The binder covers a mostly greasy patch on one face of the target, where several strands present aromatic and aliphatic side chains. Loops around this patch add a few charged and polar groups. The target is a bacterial Sortilin N-terminal domain-containing protein, and the chain used here may be only one domain of it. The binder is a nanobody, a single antibody domain that makes contact mainly through its three CDR loops. Everything said here about structure and binding comes from computation; none of it has been measured at the bench.

Target sequence: MGGLPTRRTVNGFAVNPENPKVMFAAMRDGLFRSADAGESWKPVAKEIKNMAAVAVNPKQTDEVYAASEDGTLYVSTDGGTTWTERR

Starting binder sequence: QVQLQESGGGLVQAGGSLRLSCAASGTISSSYITGWYRQAPGKQREWVAGINNGGNTEYADFVKGRFTISRDNAKNTVFLQMNSLKPEDTAVYYCNRFDFDSGGKPSPWGKGTQVTVSS

In silico complex, binder last:
């Protein structure tokens, strides 16, 4: 089968090493956060599309980074609840 | 909606190995995260390991270096290779999948597969 377009692929996956109930998924539809170890997920930057990567700073785990496919960087300093673009 | 079935549990001596399987059937999406979880008697279920559809993996600290999560896309199966097993790994192991394509519905929990590690 010509497969479905892969627009819905989970491109990035990261877990907070100090609190592994907190997880992130980077997708073309946006960035998603779980607070229950992946049992449920909520969008946390839905207006930001084409996300390619996400990572938690292991030395300061309230600091989370995400990148879109075009290279735009986003940062959260509150554990992934709110996000700002970093130029 | 995807349906998951766990298998591969059993009784093993400490230091031994087991390989668990999580077979998926039903509607398969391209946008999911599969996790392994475990629950010992009298304790809450805890996350063990996870893998996305791109093959990125994460592990709980208490299993790092001993457990490996992997998948076989051709058979829609996710595995948990458990090496260097300890009595404290004794639990019922569950897999679960969150499917982003279907509006974020989690799969139902299965019956799990019992792992018992004797000392």
């Amino acid at each position: 089968m010509g497969g479905l377009p892969t627009r819905r692929t989970v491109n990035g996956f990261a877990v907070n090493p100090e609190n592994p109930k907190v997880m992130f998924a980077a997708m073309r539809d946006g960035l998603f956060r779980s607070a229950d170890a992946g049992e449920s997920w909520k969008p946390v930057a839905k207006e930001i599309k084409n996300m390619a990567a996400v990572a938690v700073n292991p030395k300061q785990t309230d600091e989370v980074y995400a990148a879109s496919e075009d290279g735009t960087l986003y940062v959260s300093t509150d554990g992934g609840t709110t996000w700002t673009e970093r130029r | 909606q995807v349906q998951l079935q766990e298998s591969g549990g059993g009784l093993v001596q400490a230091g031994g190995s087991l390989r668990l399987s999580c077979a998926a059937s039903g509607t398969i999406s391209s946008s999911y995260i599969t996790g392994w979880y475990r629950q010992a008697p009298g304790k809450q279920r805890e996350w063990v390991a996870g893998i996305n559809n791109g093959g990125n993996t994460e592990y709980a600290d208490f299993v790092k270096g001993r457990f490996t999560i992997s998948r076989d896309n051709a058979k829609n199966t996710v595995f948990l290779q458990m090496n260097s097993l300890k009595p404290e790994d004794t639990a019922v192991y569950y897999c679960n999948r969150f499917d982003f394509d279907s509006g974020g519905k989690p799969s139902p929990w299965g019956k799990g597969t019992q792992v018992t590690v004797s000392s």

Residue numbers simply count along each chain as shown, so the nanobody positions do not follow an antibody numbering scheme.

On the target, V10, F13, V15, M23, A25, M27, F32 and W41 make up the greasy surface. R8 brings positive charge to one edge, while E39 and S40 lie in a loop beside W41. In the starting pose, the binder's F100, in CDR3, reaches across V10, A25, M27, F32 and W41, and its backbone hydrogen-bonds to R8. F98, also in CDR3, covers S40 and W41, and D101 forms a salt bridge with R8. From CDR1, I33 packs against V10, F13 and W41, and S31 rests on R8. In CDR2, N52 and N53 both hydrogen-bond to the backbone of V10, while E58 lies against F13 and V15. Framework residues Y37, W47 and W109 fill in the side near A37, V15 and E39. This starting design is the first current lead.

The first variant combines D to P at position 101 with P to F at position 106, both in CDR3. In the lead, D101 holds its salt bridge with the target's R8, and P106 only grazes E39. If the binder is given these two substitutions, it is predicted to bind the target much worse, so the lead is unchanged. The model gives no trustworthy placement for the new side chains. Proline has no charge with which to answer R8, which probably contributes, though the effect of F106 cannot be separated from it.

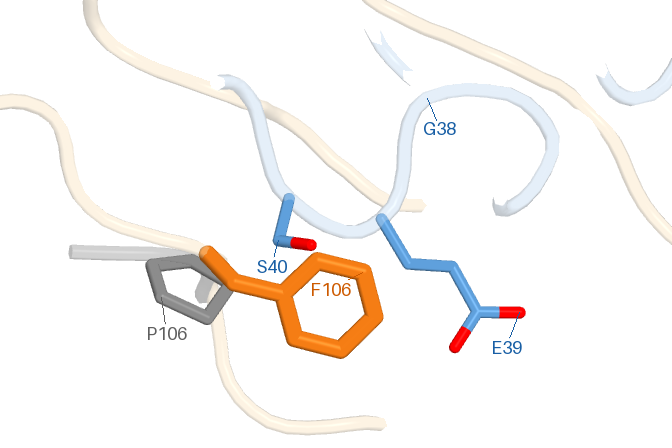
P106F from the first variant, laid onto the earlier design's pose, with the old side chain in gray, the new one in orange and the target's G38, E39 and S40 in blue. Here and below, any dashes link polar atoms that lie close in one sampled model; only those that persist from model to model count as bonds in the text.

The next variant works in CDR2, with N to R at position 56 and E to N at position 58. N56 makes light contact with the target's N11, G12 and F13; E58 packs against F13 and V15. Carrying this pair, the binder is expected to attach far less firmly, and the lead stays in place. The new contacts cannot be read with confidence. The likelier suspect is the long, charged arginine so close to F13, but the pair alone cannot settle which substitution does the harm.

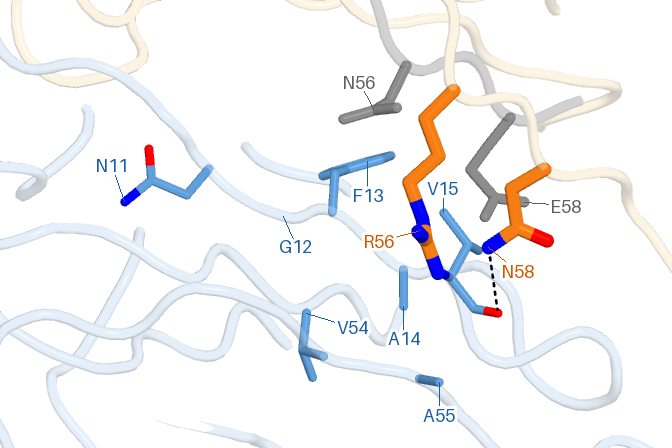
N56R and E58N in CDR2, shown near the target's N11, G12, F13, A14 and V15.

Position 56 changes again, this time from N to F, together with F to Q at position 98 in CDR3. N56 has the same light contacts as before, and F98 covers the target's S40 and W41. The computed verdict on this variant is strongly detrimental, and it is set aside. No reliable pose shows what F56 or Q98 would touch. Glutamine lacks the aromatic ring that F98 lays against W41, so a weaker greasy contact there is a reasonable inference.

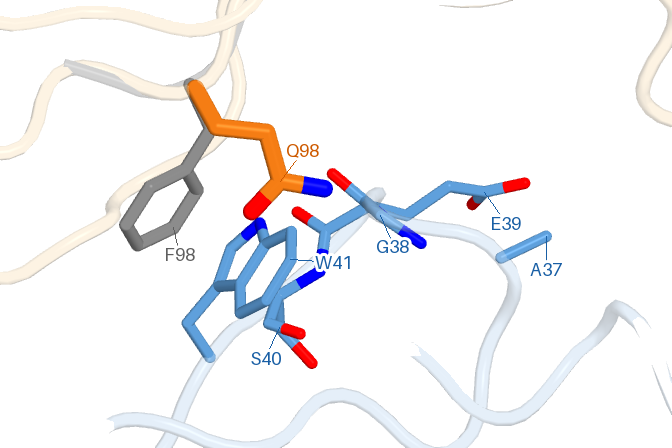
F98Q laid onto the earlier design's pose, with the target's A37, G38, E39, S40 and W41.

Another variant pairs I to K at position 33, in CDR1, with F to L at position 98. I33 sits against the target's V10, F13 and W41, and F98 against S40 and W41. If the binder is given these substitutions, the prediction is that it binds much worse; the current lead carries on. Again the new contacts are unresolved. Lysine would bring a positive charge into a greasy pocket of contacts, a probable cost, while leucine stays greasy but gives up the ring.

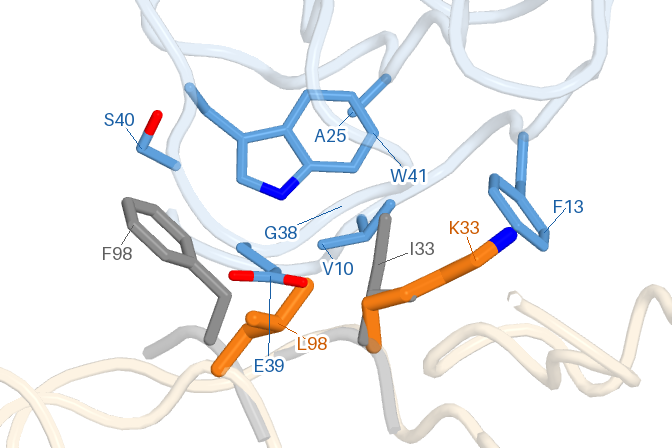
I33K and F98L laid onto the earlier design's pose, near the target's V10, F13, S40 and W41.

Two asparagines in CDR2 are altered next: N to M at position 53 and N to S at position 56. The side chain of N53 hydrogen-bonds to the backbone of the target's V10, whereas N56 only brushes N11, G12 and F13. Carrying both substitutions, the binder is modelled as attaching far less firmly, and neither is kept. The placement is too uncertain to list new contacts. Methionine's side chain cannot replace the hydrogen bond made by N53, which may account for part of the loss.

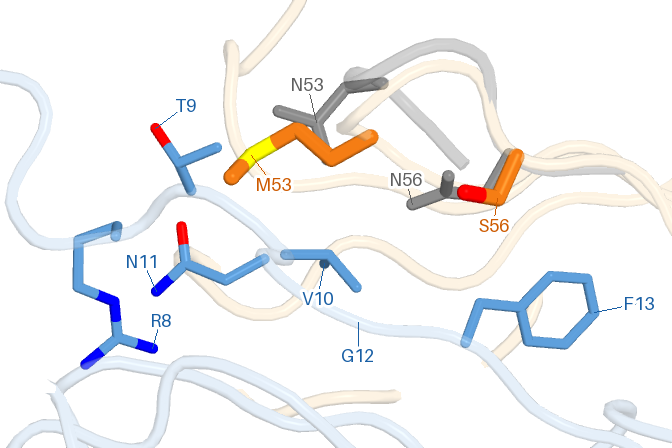
N53M and N56S laid onto the earlier design's pose, beside the target's R8, T9, V10, N11, G12 and F13.

The following variant changes neighbors in CDR3, F to I at position 100 and D to Y at position 101. F100 is the broad greasy contact with V10, A25, M27, F32 and W41 of the target, and D101 is the salt-bridge partner of R8. Scored by computation, the variant is detrimental, a plain loss rather than a drastic one, and the lead remains. Its new contacts are not confidently defined. Isoleucine is greasy but has no aromatic ring, and tyrosine has no negative charge for R8; either loss could matter.

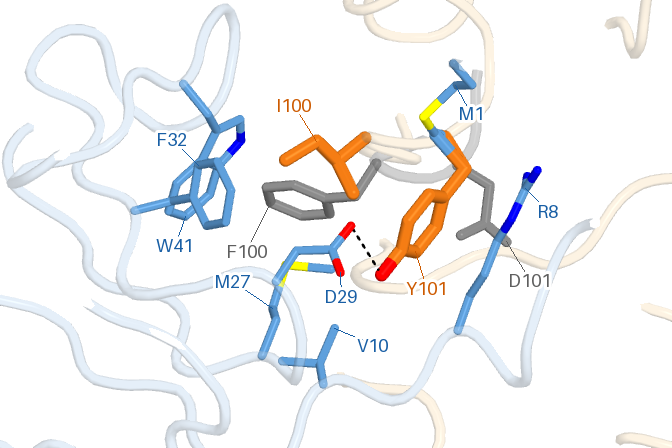
F100I and D101Y, with the target's R8, V10, M27, F32 and W41 among the residues drawn.

Now S becomes Y at position 31 in CDR1, and I becomes L at position 51 in CDR2. S31 packs on the target's R8, while I51 has only a slight contact with F13. If the binder is given this pair, it will likely bind the target much worse, so both positions revert to the lead's residues. There is no dependable pose for Y31 or L51. Tyrosine is much larger than serine and may crowd the space beside R8, but the known contacts do not prove it.

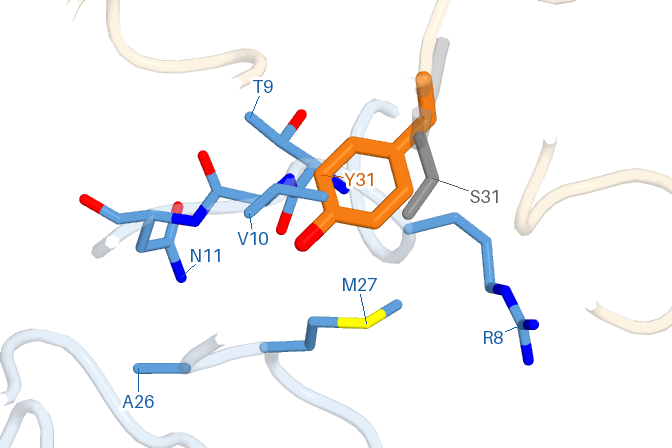
S31Y laid onto the earlier design's pose, near the target's R8, T9, V10 and M27.

Side-chain size shifts in opposite directions in the next CDR2 variant: G to L at position 50 and N to G at position 56. G50 lightly touches the target's F13, and N56 lightly touches N11, G12 and F13. Carrying the two together, the binder is predicted to hold the target far less firmly. The lead is retained, and the variant's contacts stay unclear. Leucine adds bulk where there was no side chain, and glycine removes one elsewhere; both changes could upset the fit, with no way to divide the blame.

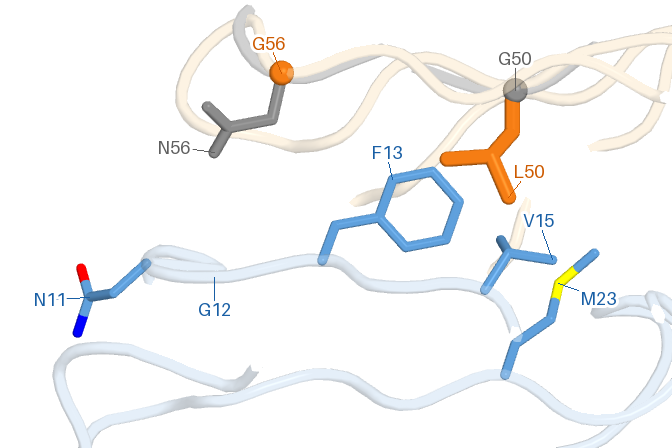
G50L and N56G laid onto the earlier design's pose, with the target's N11, G12, F13, V15 and M23.

E to M at position 58 is then joined by F to Y at position 98. E58 packs on the target's F13 and V15, and F98 on S40 and W41. The computed verdict is heavily detrimental, and the lead does not change. What M58 and Y98 would contact is not resolved. Tyrosine keeps the ring but adds a polar hydroxyl, which may suit the surface by W41 less well; methionine removes the charge at 58, so losing that charge is evidently not enough to rescue this combination.

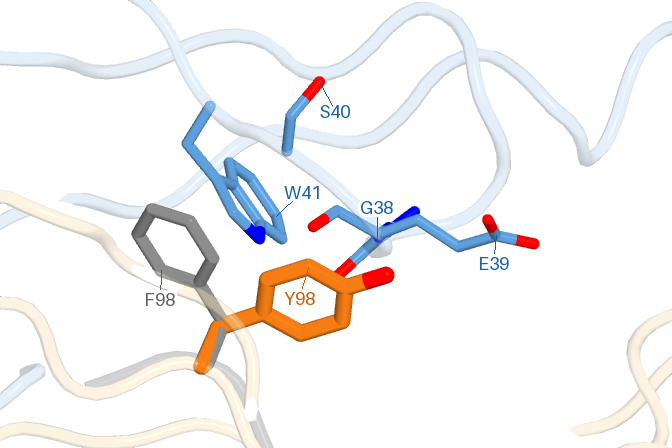
F98Y laid onto the earlier design's pose, near the target's G38, E39, S40 and W41.

The next pair is I to E at position 51, in CDR2, and F to M at position 100, in CDR3. I51 barely meets the target's F13, while F100 spans V10, A25, M27, F32 and W41. If the binder is given these substitutions, it is expected to bind the target much worse, and it does not displace the lead. No confident set of new contacts emerges. Methionine is greasy but not aromatic, and glutamate puts a charge near F13, so each is a plausible contributor.

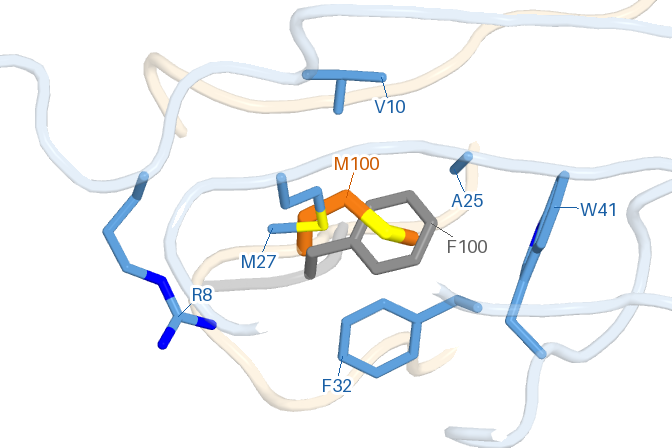
F100M laid onto the earlier design's pose, with the target's R8, V10, A25, M27, F32 and W41.

Two arginines enter next, through S to R at position 31 and N to R at position 53. S31 packs on the target's R8, and N53 hydrogen-bonds to the backbone of V10. Carrying these arginines, the binder is predicted to attach far less firmly, so the lead holds. The pose is not reliable enough to read. Adding positive charge near R8, itself positive, probably brings repulsion.

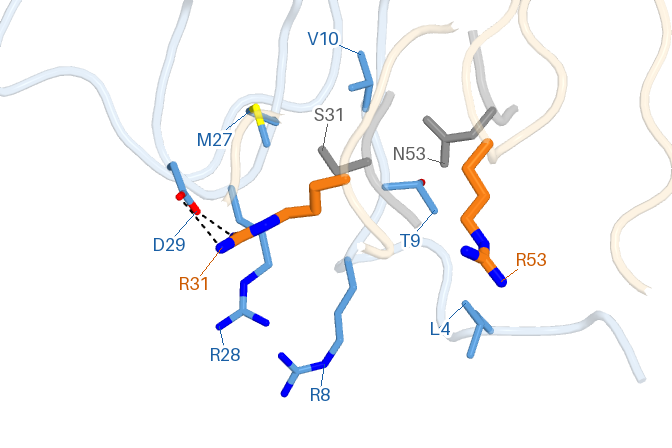
S31R and N53R, shown with the target's R8, T9, V10, M27, R28 and D29.

Another variant sets G to F at position 50 alongside F to H at position 98. G50 makes faint contact with the target's F13, and F98 packs on S40 and W41. Its modelled verdict is detrimental, clearly though not drastically, and the lead is kept. The new side chains have no settled placement. Histidine is aromatic but more polar than phenylalanine, which may weaken the greasy contact with W41; the bulk of F50 may matter too.

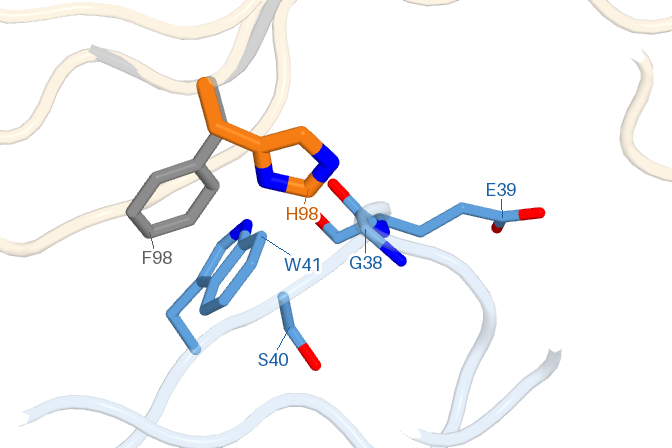
F98H laid onto the earlier design's pose, beside the target's G38, E39, S40 and W41.

CDR1 and CDR2 then change together, with S to N at position 30 and I to F at position 51. S30 lightly touches the target's R8 and T9, and I51 lightly touches F13. If the binder is given both, it will likely bind the target much worse; neither passes into the lead. The new contacts are uncertain, and the old ones are too slight to explain so large a predicted loss.

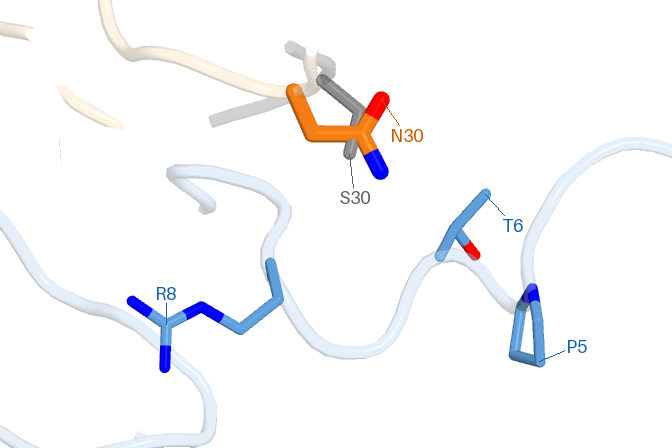
S30N laid onto the earlier design's pose, with the target's P5, T6 and R8.

Two more CDR2 positions change in the following variant: N to T at position 52 and E to N at position 58. N52 hydrogen-bonds to the backbone of the target's V10 and packs on V10 and F13, while E58 packs on F13 and V15. Carrying this pair, the binder is predicted to attach much more firmly, and it becomes the current lead. T52 keeps every listed contact of N52. N58 still packs on F13 and V15 and gains a hydrogen bond to the backbone of F13, while W47 loses its contact with P20. An uncharged polar side chain at 58 seems to suit this spot, although the pair does not isolate its share.

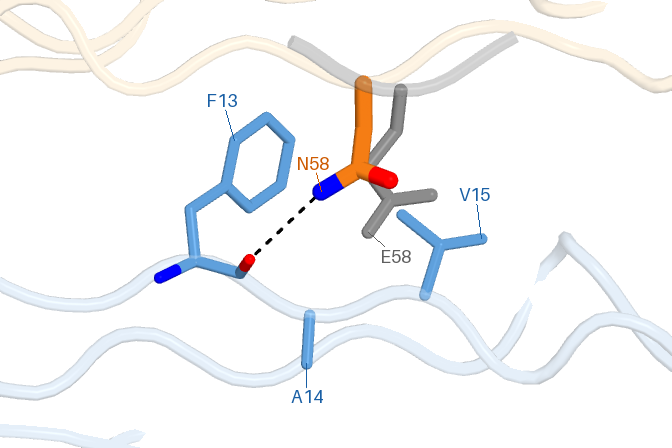
E58N, with the target's F13, A14 and V15.

From this new lead, S becomes V at position 30 and S becomes E at position 31, both in CDR1. Here S30 packs on the target's R8, and the side chain of S31 hydrogen-bonds to the backbone of R8. The computed verdict is beneficial, a plain gain, and both substitutions are carried forward. E31 now forms a salt bridge with R8 and packs on R8, T9 and M27, though it also sits near the like-charged D29. V30 touches R8 only lightly, and Y37 loses its packing on A37. The attraction between opposite charges at E31 and R8 is the most likely source of the gain.

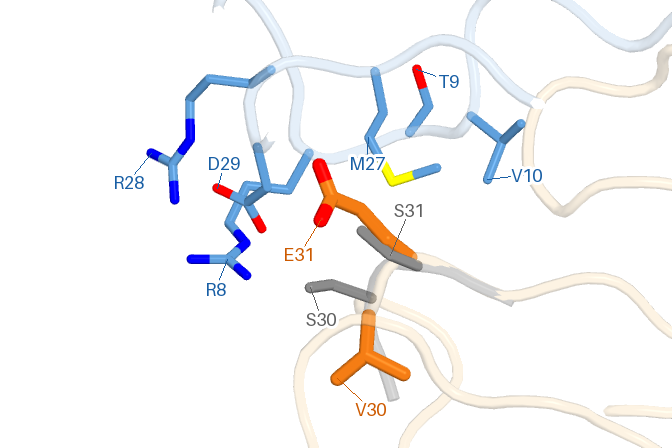
S30V and S31E, near the target's R8, T9, M27 and D29.

The next variant takes G to D at position 55, in CDR2, and S to T at position 107, in CDR3. Neither original residue has a steady contact with the target. If the binder is given these two, it is predicted to bind the target better, again by a plain margin, and it takes over as the current lead. D55 and T107 make no steady target contact either, so the interface offers no explanation for the gain.

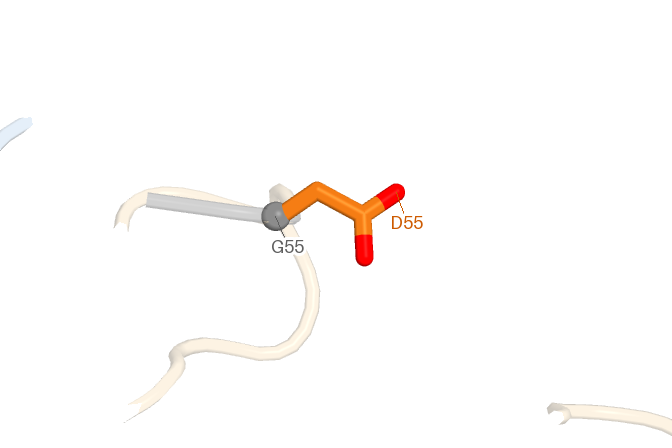
G55D, with no target residue close enough to be drawn.

V then returns to S at position 30, combined with N to R at position 56. In this lead V30 packs on the target's R8, and N56 brushes V10, N11, G12 and F13. Carrying the two changes, the binder is expected to attach far less firmly, and the lead keeps V30 and N56. This time the contacts can be read: R56 packs on N11 and hydrogen-bonds to its backbone, S30 only grazes R8 and T9, and N58 loses its hydrogen bond to the backbone of F13. That lost bond may outweigh the one gained by arginine.

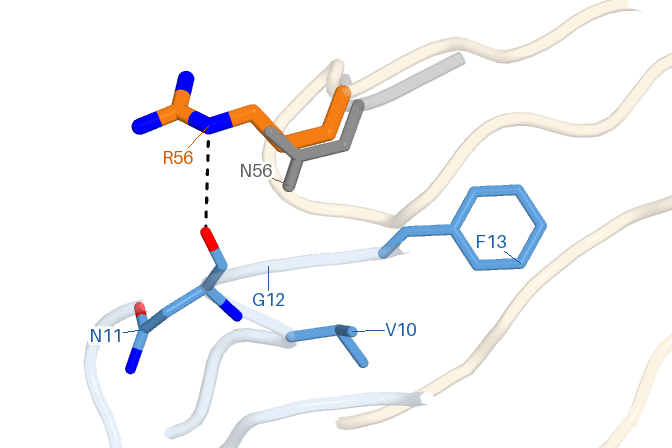
N56R, shown with the target's V10, N11, G12 and F13.

Two CDR3 phenylalanines change in the last variant: F to I at position 98 and F to N at position 100. F98 packs on the target's S40 and W41, and F100 on V10, A25, M27, F32 and W41. The variant's computed verdict is severely detrimental, and it is not adopted. I98 keeps only W41, and N100 keeps only M27. Y37 gains a hydrogen bond to the backbone of G38, but N58 loses its bond to F13. Replacing the large aromatic F100 with small, polar asparagine probably gives up much of the greasy contact.

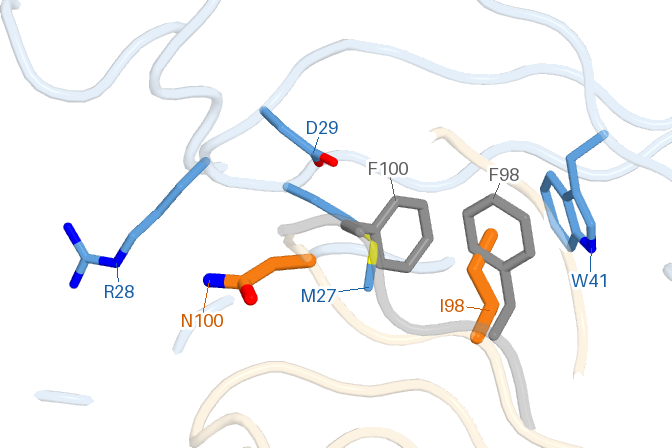
F98I and F100N, with the old binder laid onto the new pose and the target's M27, R28, D29 and W41 drawn.

The overall best is therefore the lead that carries T52, N58, V30, E31, D55 and T107, predicted to bind far better than the starting design.

Final binder sequence: QVQLQESGGGLVQAGGSLRLSCAASGTISVEYITGWYRQAPGKQREWVAGITNGDNTNYADFVKGRFTISRDNAKNTVFLQMNSLKPEDTAVYYCNRFDFDSGGKPTPWGKGTQVTVSS

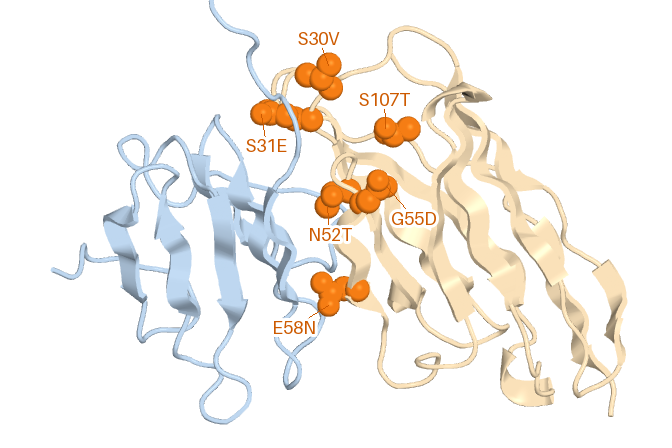
The whole final complex, with the target in pale blue, the binder in pale orange and the side chains that differ from the start as orange spheres.

What this target wants, as far as the predictions go, is a greasy center framed by well-placed polar and charged contacts. They favor keeping phenylalanine at binder positions 98 and 100, against the target's W41 and the V10, A25, M27 and F32 surface. Every replacement tried at either position belongs to a losing pair, including the aromatic Y and H at 98, so a ring alone may not be enough. Position 33 likewise appears to want a greasy side chain, though lysine is the only alternative tested, and alongside another change.

Around R8, the predictions favor negative charge: E31 and D101 both form salt bridges with it in the final model. Arginine at 31 looks unwise, and bulky tyrosine there also comes in a losing pair. In CDR2, small polar side chains at 52, 53 and 58 suit the exposed backbone of the target, with T52, N53 and N58 all hydrogen-bonding to it. N58 is not sufficient by itself, since it also appears in a losing pair with R56. Position 56 is best left as asparagine on this evidence, because R, F, S and G all accompany predicted losses. The same caution covers added bulk at G50 and changes at I51, where partner substitutions leave the cause open. The gain that comes with D55 and T107 is worth keeping, but it teaches no contact rule.